Interviewer: The target is a DUF3253 domain-containing protein from Methylovirgula sp. 4M-Z18, or possibly one domain of it: MDDILIAMCADVGAEKTIDPIAAAKAAGEARGGDELAWRSLLTEVRQTAVGLARQGKLVIYRKGKPADPDDFRGVYRIGLPRSE

The starting binder is an antibody Fv, its heavy (HC) and light (LC) chains each numbered sequentially: VH: QVQLTESGPGLVAPSQSLSITCTVSGFSLTSSMFHWVRQPPGKGLEWLVVIYLNGEKTYNSALKSRLSISKDNSKSQVFLKMNSLQTDDTAMYYCARQFHNSYWGQGTTLTVSS VL: DIELTQSPATLSVTPGDSVSLSCRASQSVFKVLHWYQQKSHESPRLLIKYATTLVSGIPSRFSGSGSGTDFTLSINSVETEDFGMYFCQQDLSSTVTFGGGTKLEIK

Predicted complex (target, then binder):
Amino acid sequence: MDDILIAMCADVGAEKTIDPIAAAKAAGEARGGDELAWRSLLTEVRQTAVGLARQGKLVIYRKGKPADPDDFRGVYRIGLPRSE
Amino acid sequence: QVQLTESGPGLVAPSQSLSITCTVSGFSLTSSMFHWVRQPPGKGLEWLVVIYLNGEKTYNSALKSRLSISKDNSKSQVFLKMNSLQTDDTAMYYCARQFHNSYWGQGTTLTVSS
Amino acid sequence: DIELTQSPATLSVTPGDSVSLSCRASQSVFKVLHWYQQKSHESPRLLIKYATTLVSGIPSRFSGSGSGTDFTLSINSVETEDFGMYFCQQDLSSTVTFGGGTKLEIK
Repeated sequence: MDDILIAMCADVGAEKTIDPIAAAKAAGEARGGDELAWRSLLTEVRQTAVGLARQGKLVIYRKGKPADPDDFRGVYRIGLPRSE
Repeated sequence: QVQLTESGPGLVAPSQSLSITCTVSGFSLTSSMFHWVRQPPGKGLEWLVVIYLNGEKTYNSALKSRLSISKDNSKSQVFLKMNSLQTDDTAMYYCARQFHNSYWGQGTTLTVSS
Repeated sequence: DIELTQSPATLSVTPGDSVSLSCRASQSVFKVLHWYQQKSHESPRLLIKYATTLVSGIPSRFSGSGSGTDFTLSINSVETEDFGMYFCQQDLSSTVTFGGGTKLEIK
């Protein structure tokens, strides 16, 4: 899961973000699951994104702004860290 | 502006330990991950270790038994310790930030010689 | 560990030539590959991040291409300040690795 999130974020670039549903669909496909397998992966995507954000490898974004990986709710996106 | 400055002992005898300090200015240690990388004279770069924002660490597997990394956020310092030095540990030692942009220190030379 | 193999080991060129440097990964790193320049007695300088993204302040004659296992750094019309060492680096995995380097030298 880590590699999929990092790779997808790298592919869209630092100025864009990915949708967690898109990440779950990519993971489901890579694991040979059916078209609905991604639904069971949404929790793993969130947990993986939180772990990577705690390390500083990725960033959780809400409404285009970085969010605290330990304290966020609702719709989120995942992206590369941006220049400060 | 961001700066990284390595400082170390310069010359160490075989079997002794290395302690090198990276002093950071221009940003918080809690906002980036840090690496130690070495370069033997006339050779390529060898990654040694990373310390992440949250303090998690990953080591070069071949050197893991001899390495430790730590940081002191209040002093803006990252530390490398390497035990059981041998002559082939002679190299330039760099600290580097790989988050957002590559910031490297100027390096500090370690010579391991009798 | 993911091994990075750079080729050729040395490129001898005249200023004004265009060159391509190769980096091959032992397994896919997707686009999580970066290129560095190192001149004599200097620290490495990041040129290209994530295979294709030119770093701010780096001249546009530098470009990167590739994904997966095969990557290329291109220099269009080499200038005298471009001579030195070039390294690729991946950080897809938790263990970071560098390629062995390509030396760009004057012919």

Where do they meet?

Designer: The LC faces the target's first helix, around D3 to A10. The HC covers target R54 to K57, where a helix ends in a loop, and both chains approach the target's tail, L80 to E84. All structures and binding effects here come from computation, not experiment.

Interviewer: What does LC L92N do in CDR-L3?

Designer: It is predicted to be severely damaging. The leucine rests against target D3 and I6, and with asparagine no reliable binding pose emerges. A polar amide probably covers I6 poorly.

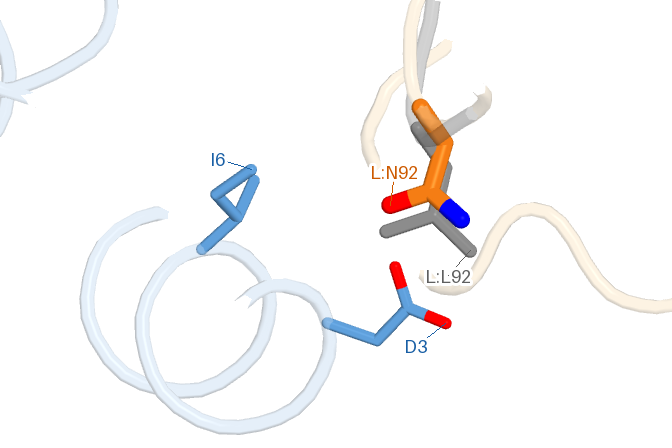
LC L92N beside target D3 and I6, with the old side chain gray, the new one orange and target residues blue. Throughout, dashed lines are the polar contacts of just the one model drawn; the text counts only contacts that most of the models share.

Interviewer: And LC Y50S, in CDR-L2?

Designer: Predicted binding is sharply reduced. The tyrosine spans target A10 and L80, linking helix and tail. Serine is likely too short to cover these nonpolar residues, and the complex becomes uncertain.

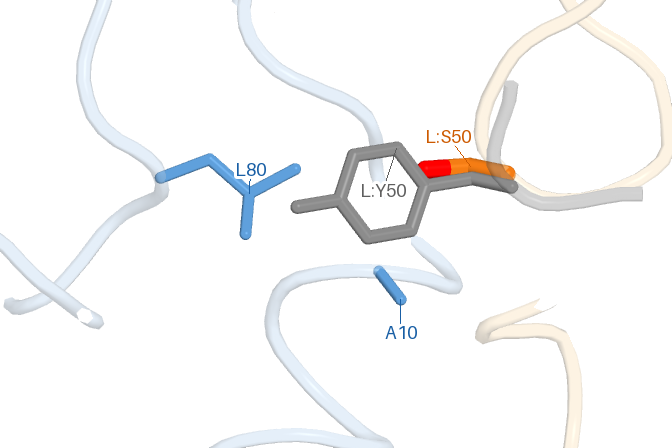
LC Y50S with target A10 and L80.

Interviewer: How about LC V32L, in CDR-L1?

Designer: That is expected to reduce affinity greatly. Valine nestles against target I6, whereas the leucine design finds no convincing pose. Both are hydrophobic, so size or branching may be the problem.

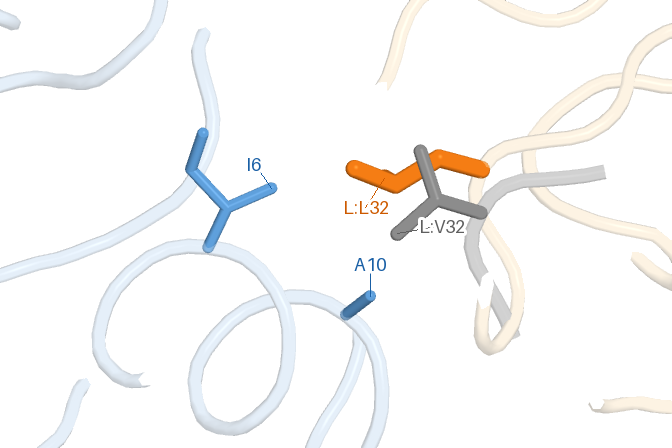
LC V32L near target I6 and A10.

Interviewer: What happens with HC L53M, in CDR-H2?

Designer: It is predicted to boost binding, and joins the working design. Like leucine, methionine lies against target Q55 and G56 and keeps a backbone-to-backbone hydrogen bond with Q55. The unchanged contacts don't explain the gain, though a flexible side chain may fit more comfortably.

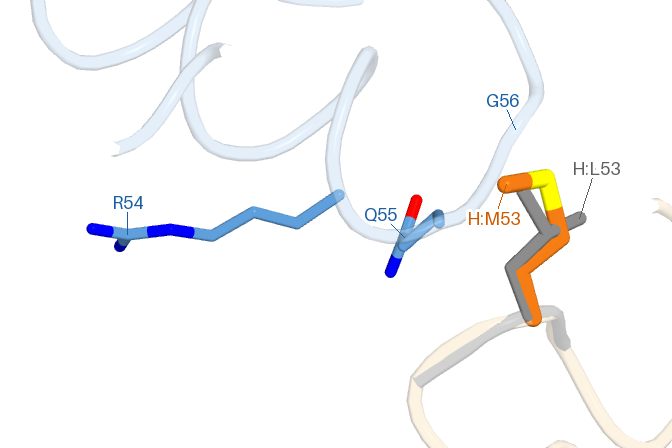
HC L53M with target R54, Q55 and G56.

Interviewer: Next door, HC N54D?

Designer: It is predicted to impair binding badly. Asparagine touches target R54 and Q55, with a backbone hydrogen bond to R54. Aspartate yields no dependable pose despite the nearby arginine. Perhaps negative charge is unwelcome at the end of this helix.

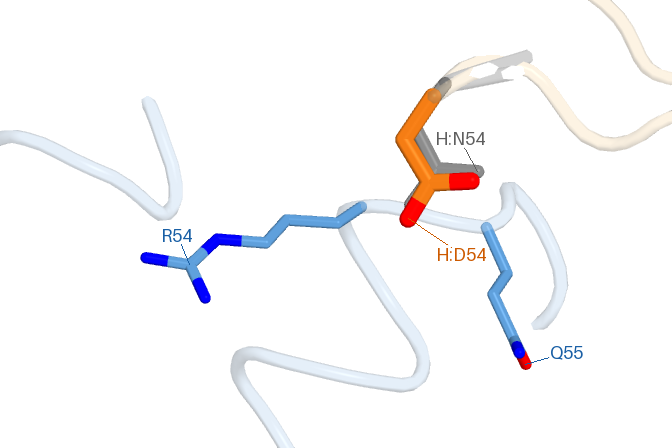
HC N54D beside target R54 and Q55.

Interviewer: What about HC Y52G, in the same loop?

Designer: Predicted binding is drastically reduced. The tyrosine leans on target Q55 and K57 and hydrogen-bonds to K57. Glycine has no side chain for either job, which plausibly explains why no trustworthy pose remains.

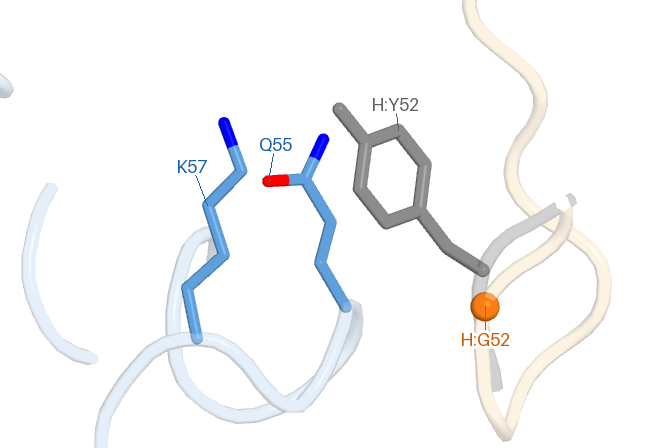
HC Y52G laid onto the earlier design's pose, with target Q55 and K57.

Interviewer: And HC N54A?

Designer: This is predicted to be highly damaging. The arrangement against target R54 and Q55 gives way to an uncertain pose. Alanine is neutral, so charge cannot be the whole story here. Asparagine's amide may support the loop's shape.

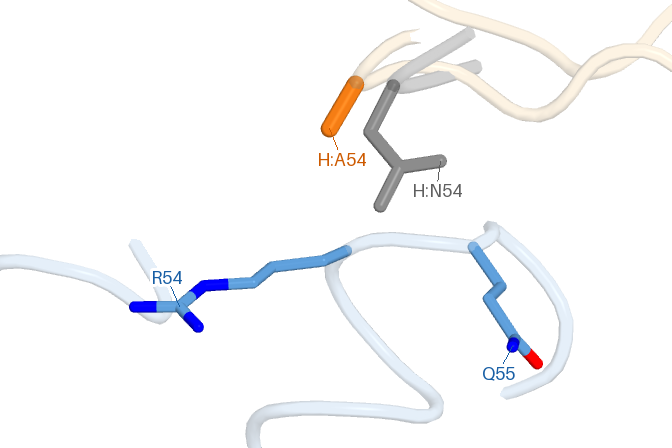
HC N54A near target R54 and Q55.

Interviewer: How do LC F30I, in CDR-L1, and LC K49L, in the framework, fare together?

Designer: The pair is predicted to diminish binding. Isoleucine still meets target A7 as phenylalanine does, but leucine loses the lysine's faint touch on target S83. LC V32 also leaves target I6, and LC L92 leaves D3. The hold on the helix seems looser, though neither swap can be singled out.

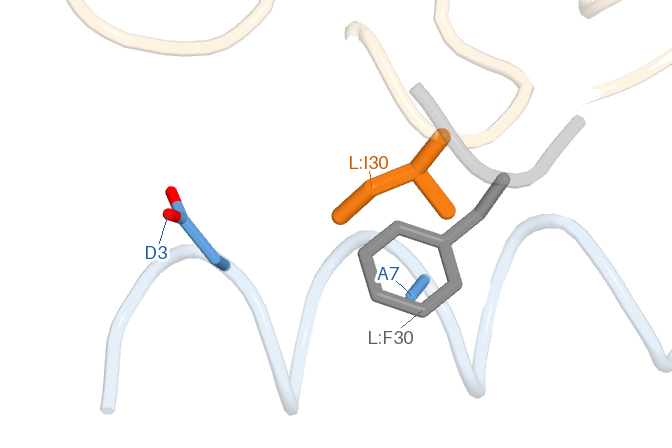
LC F30I with target D3 and A7.

Interviewer: What does HC E56S do in CDR-H2?

Designer: It is predicted to be tolerated, with little change. Glutamate hydrogen-bonds to target Q55, while serine only grazes it, so that bond appears dispensable. The working design keeps glutamate.

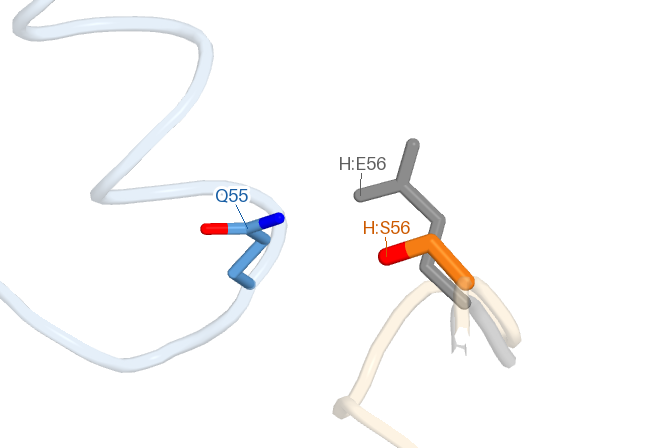
HC E56S beside target Q55.

Interviewer: And HC E56P?

Designer: Proline is expected to reduce affinity. It makes no lasting target contact. Since serine gives up the Q55 bond harmlessly, the likelier cause is proline's constraint on the backbone.

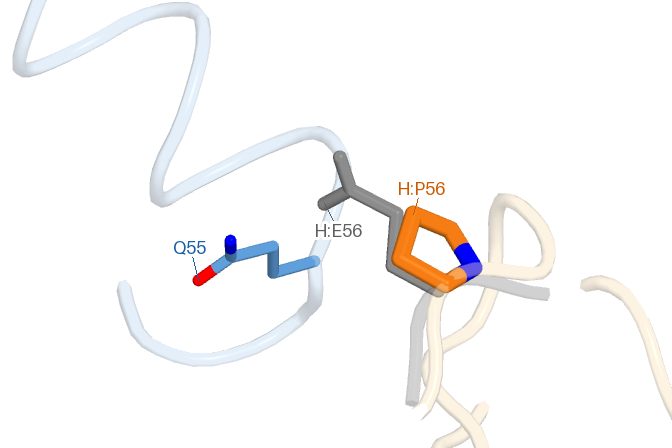
HC E56P beside target Q55.

Interviewer: What about HC M33G, in CDR-H1?

Designer: It is predicted to diminish binding steeply. Methionine covers target G56 and K57, and glycine reaches neither. HC N54 also loses its backbone bond to target R54, suggesting that the methionine helps seat the neighboring loop.

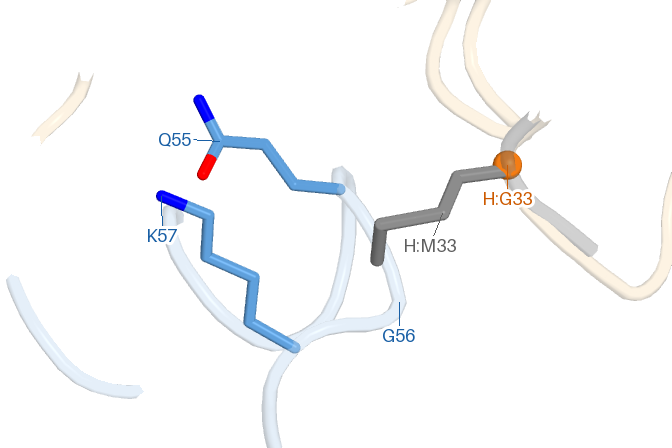
HC M33G with target Q55, G56 and K57.

Interviewer: And HC F99V, in CDR-H3, combined with LC K49Y?

Designer: Predicted binding is improved, and both enter the working design. Neither residue at HC 99 steadily contacts the target. The tyrosine turns a glancing contact with target S83 into a hydrogen bond, and the HC H100 backbone bonds to S83 too, while HC R97 loses its salt bridge to target E84. Holding S83 may outweigh that loss, but the swaps' contributions cannot be separated.

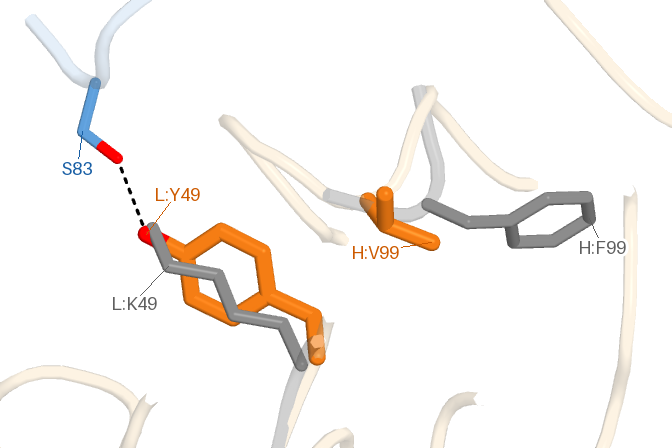
LC K49Y and HC F99V, with target S83.

Interviewer: What does HC Q98G do in CDR-H3?

Designer: It is predicted to impair binding. Neither residue keeps in touch with the target, so contacts offer no explanation. Glycine may make the loop too flexible.

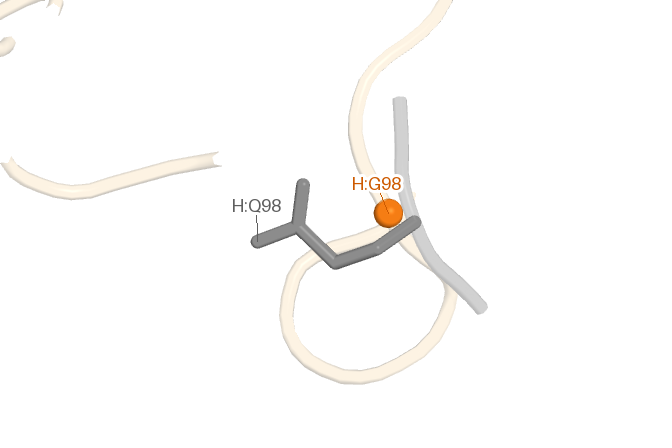
HC Q98G, with no target residue close enough to draw.

Interviewer: How about LC Y49L?

Designer: Predicted binding is reduced. Leucine cannot replace the tyrosine's hydrogen bond to target S83. The HC H100 bond to S83 also goes, as does an LC K31 contact with target A10. Tyrosine's reach and hydroxyl seem to help organize this region, so it stays.

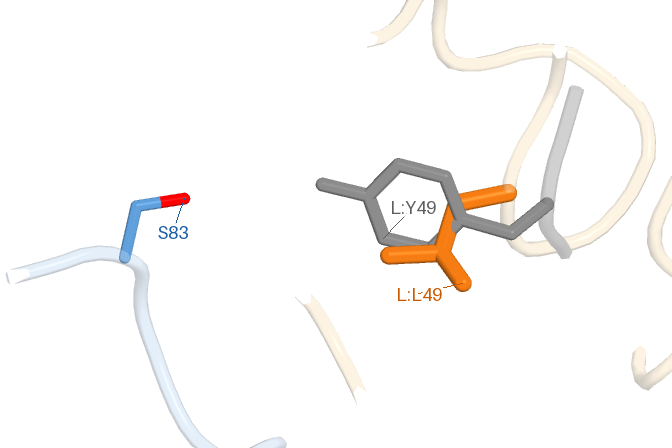
LC Y49L near target S83.

Interviewer: And HC F34I, in CDR-H1?

Designer: It is expected to enhance affinity, and the working design adopts it. Neither side chain has a steady target contact, so any effect is presumably indirect, perhaps through packing beneath HC M33.

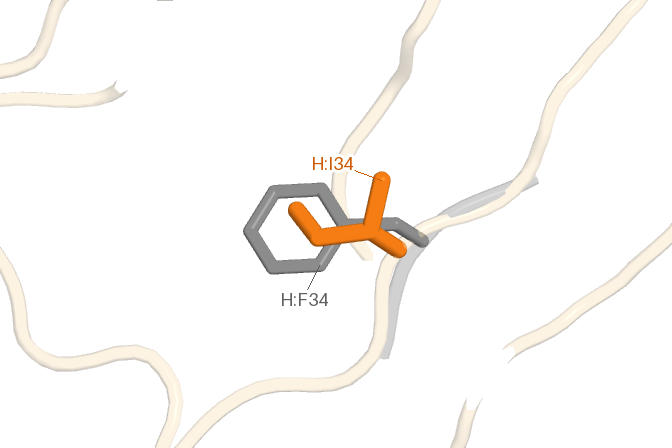
HC F34I, with no target residue within drawing range.

Interviewer: What happens with LC L92G?

Designer: The swap is predicted to be damaging. Leucine now rests on target D3, which glycine scarcely reaches, and LC V32 loses target I6. Together with the asparagine design, this suggests that nonpolar bulk here steadies the helix contact.

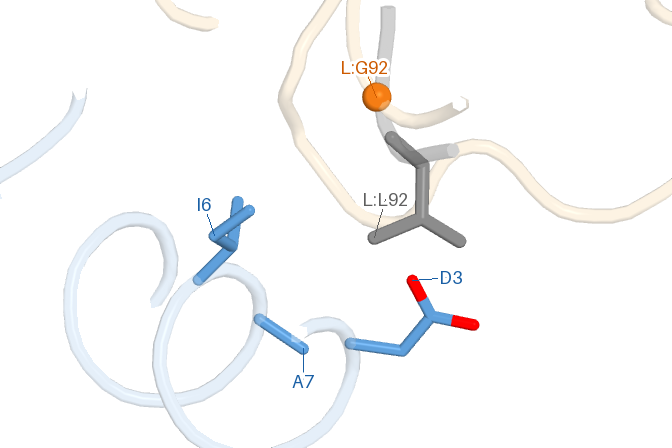
LC L92G with target D3, I6 and A7.

Interviewer: And HC N54V with LC F30Y?

Designer: Together they are expected to reduce affinity substantially. Tyrosine preserves the contact with target A7. Valine retains target R54 but loses Q55, and the HC M53 backbone bond to Q55 disappears. The other designs at HC 54 make valine the suspect, although tyrosine could contribute.

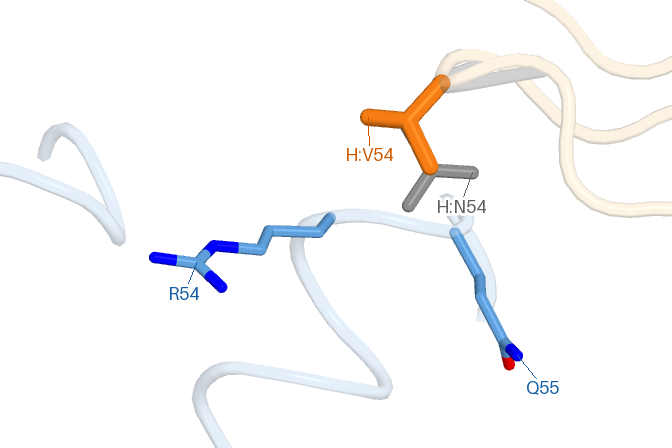
HC N54V beside target R54 and Q55.

Interviewer: Which design comes out best overall?

Designer: The one carrying HC F34I, L53M and F99V with LC K49Y. Its interface is confidently modelled, and its predicted binding is greatly improved over the start: VH: QVQLTESGPGLVAPSQSLSITCTVSGFSLTSSMIHWVRQPPGKGLEWLVVIYMNGEKTYNSALKSRLSISKDNSKSQVFLKMNSLQTDDTAMYYCARQVHNSYWGQGTTLTVSS VL: DIELTQSPATLSVTPGDSVSLSCRASQSVFKVLHWYQQKSHESPRLLIYYATTLVSGIPSRFSGSGSGTDFTLSINSVETEDFGMYFCQQDLSSTVTFGGGTKLEIK

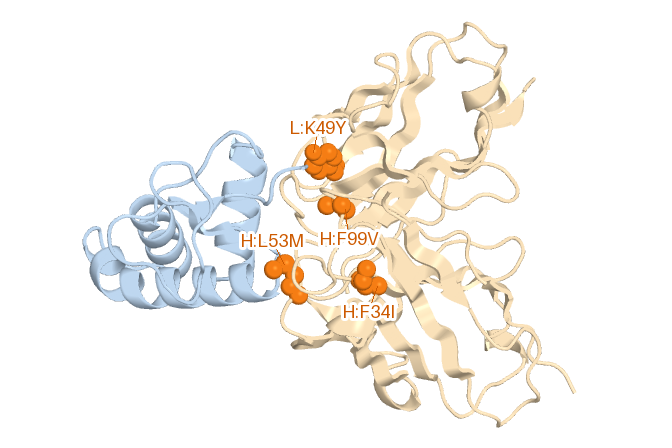
The whole final complex, with the target pale blue, the binder pale orange and side chains that differ from the start as orange spheres.

Interviewer: So what does this target want from a binder?

Designer: Along the first helix, the predictions favor well-fitted hydrophobic side chains: compact LC V32 on target I6, LC L92 on D3, and aromatic LC Y50 across A10 and L80. LC F30 covers target A7, though its replacements appear only in pairs.

Around target R54 to K57, they favor methionines at HC 33 and 53, tyrosine at HC 52 for packing and hydrogen bonding, and asparagine at HC 54. HC 56 accepts glutamate or serine.

At the tail, they favor hydrogen bonds, from LC Y49 and HC H100 to target S83, with HC N101 also bonding to the E84 backbone in the best design. Behind the interface, they prefer isoleucine at HC 34.

They argue against stripping away the main contact side chains, lengthening LC V32, making LC 92 polar, replacing HC N54, or putting proline at HC 56 or glycine at HC 98.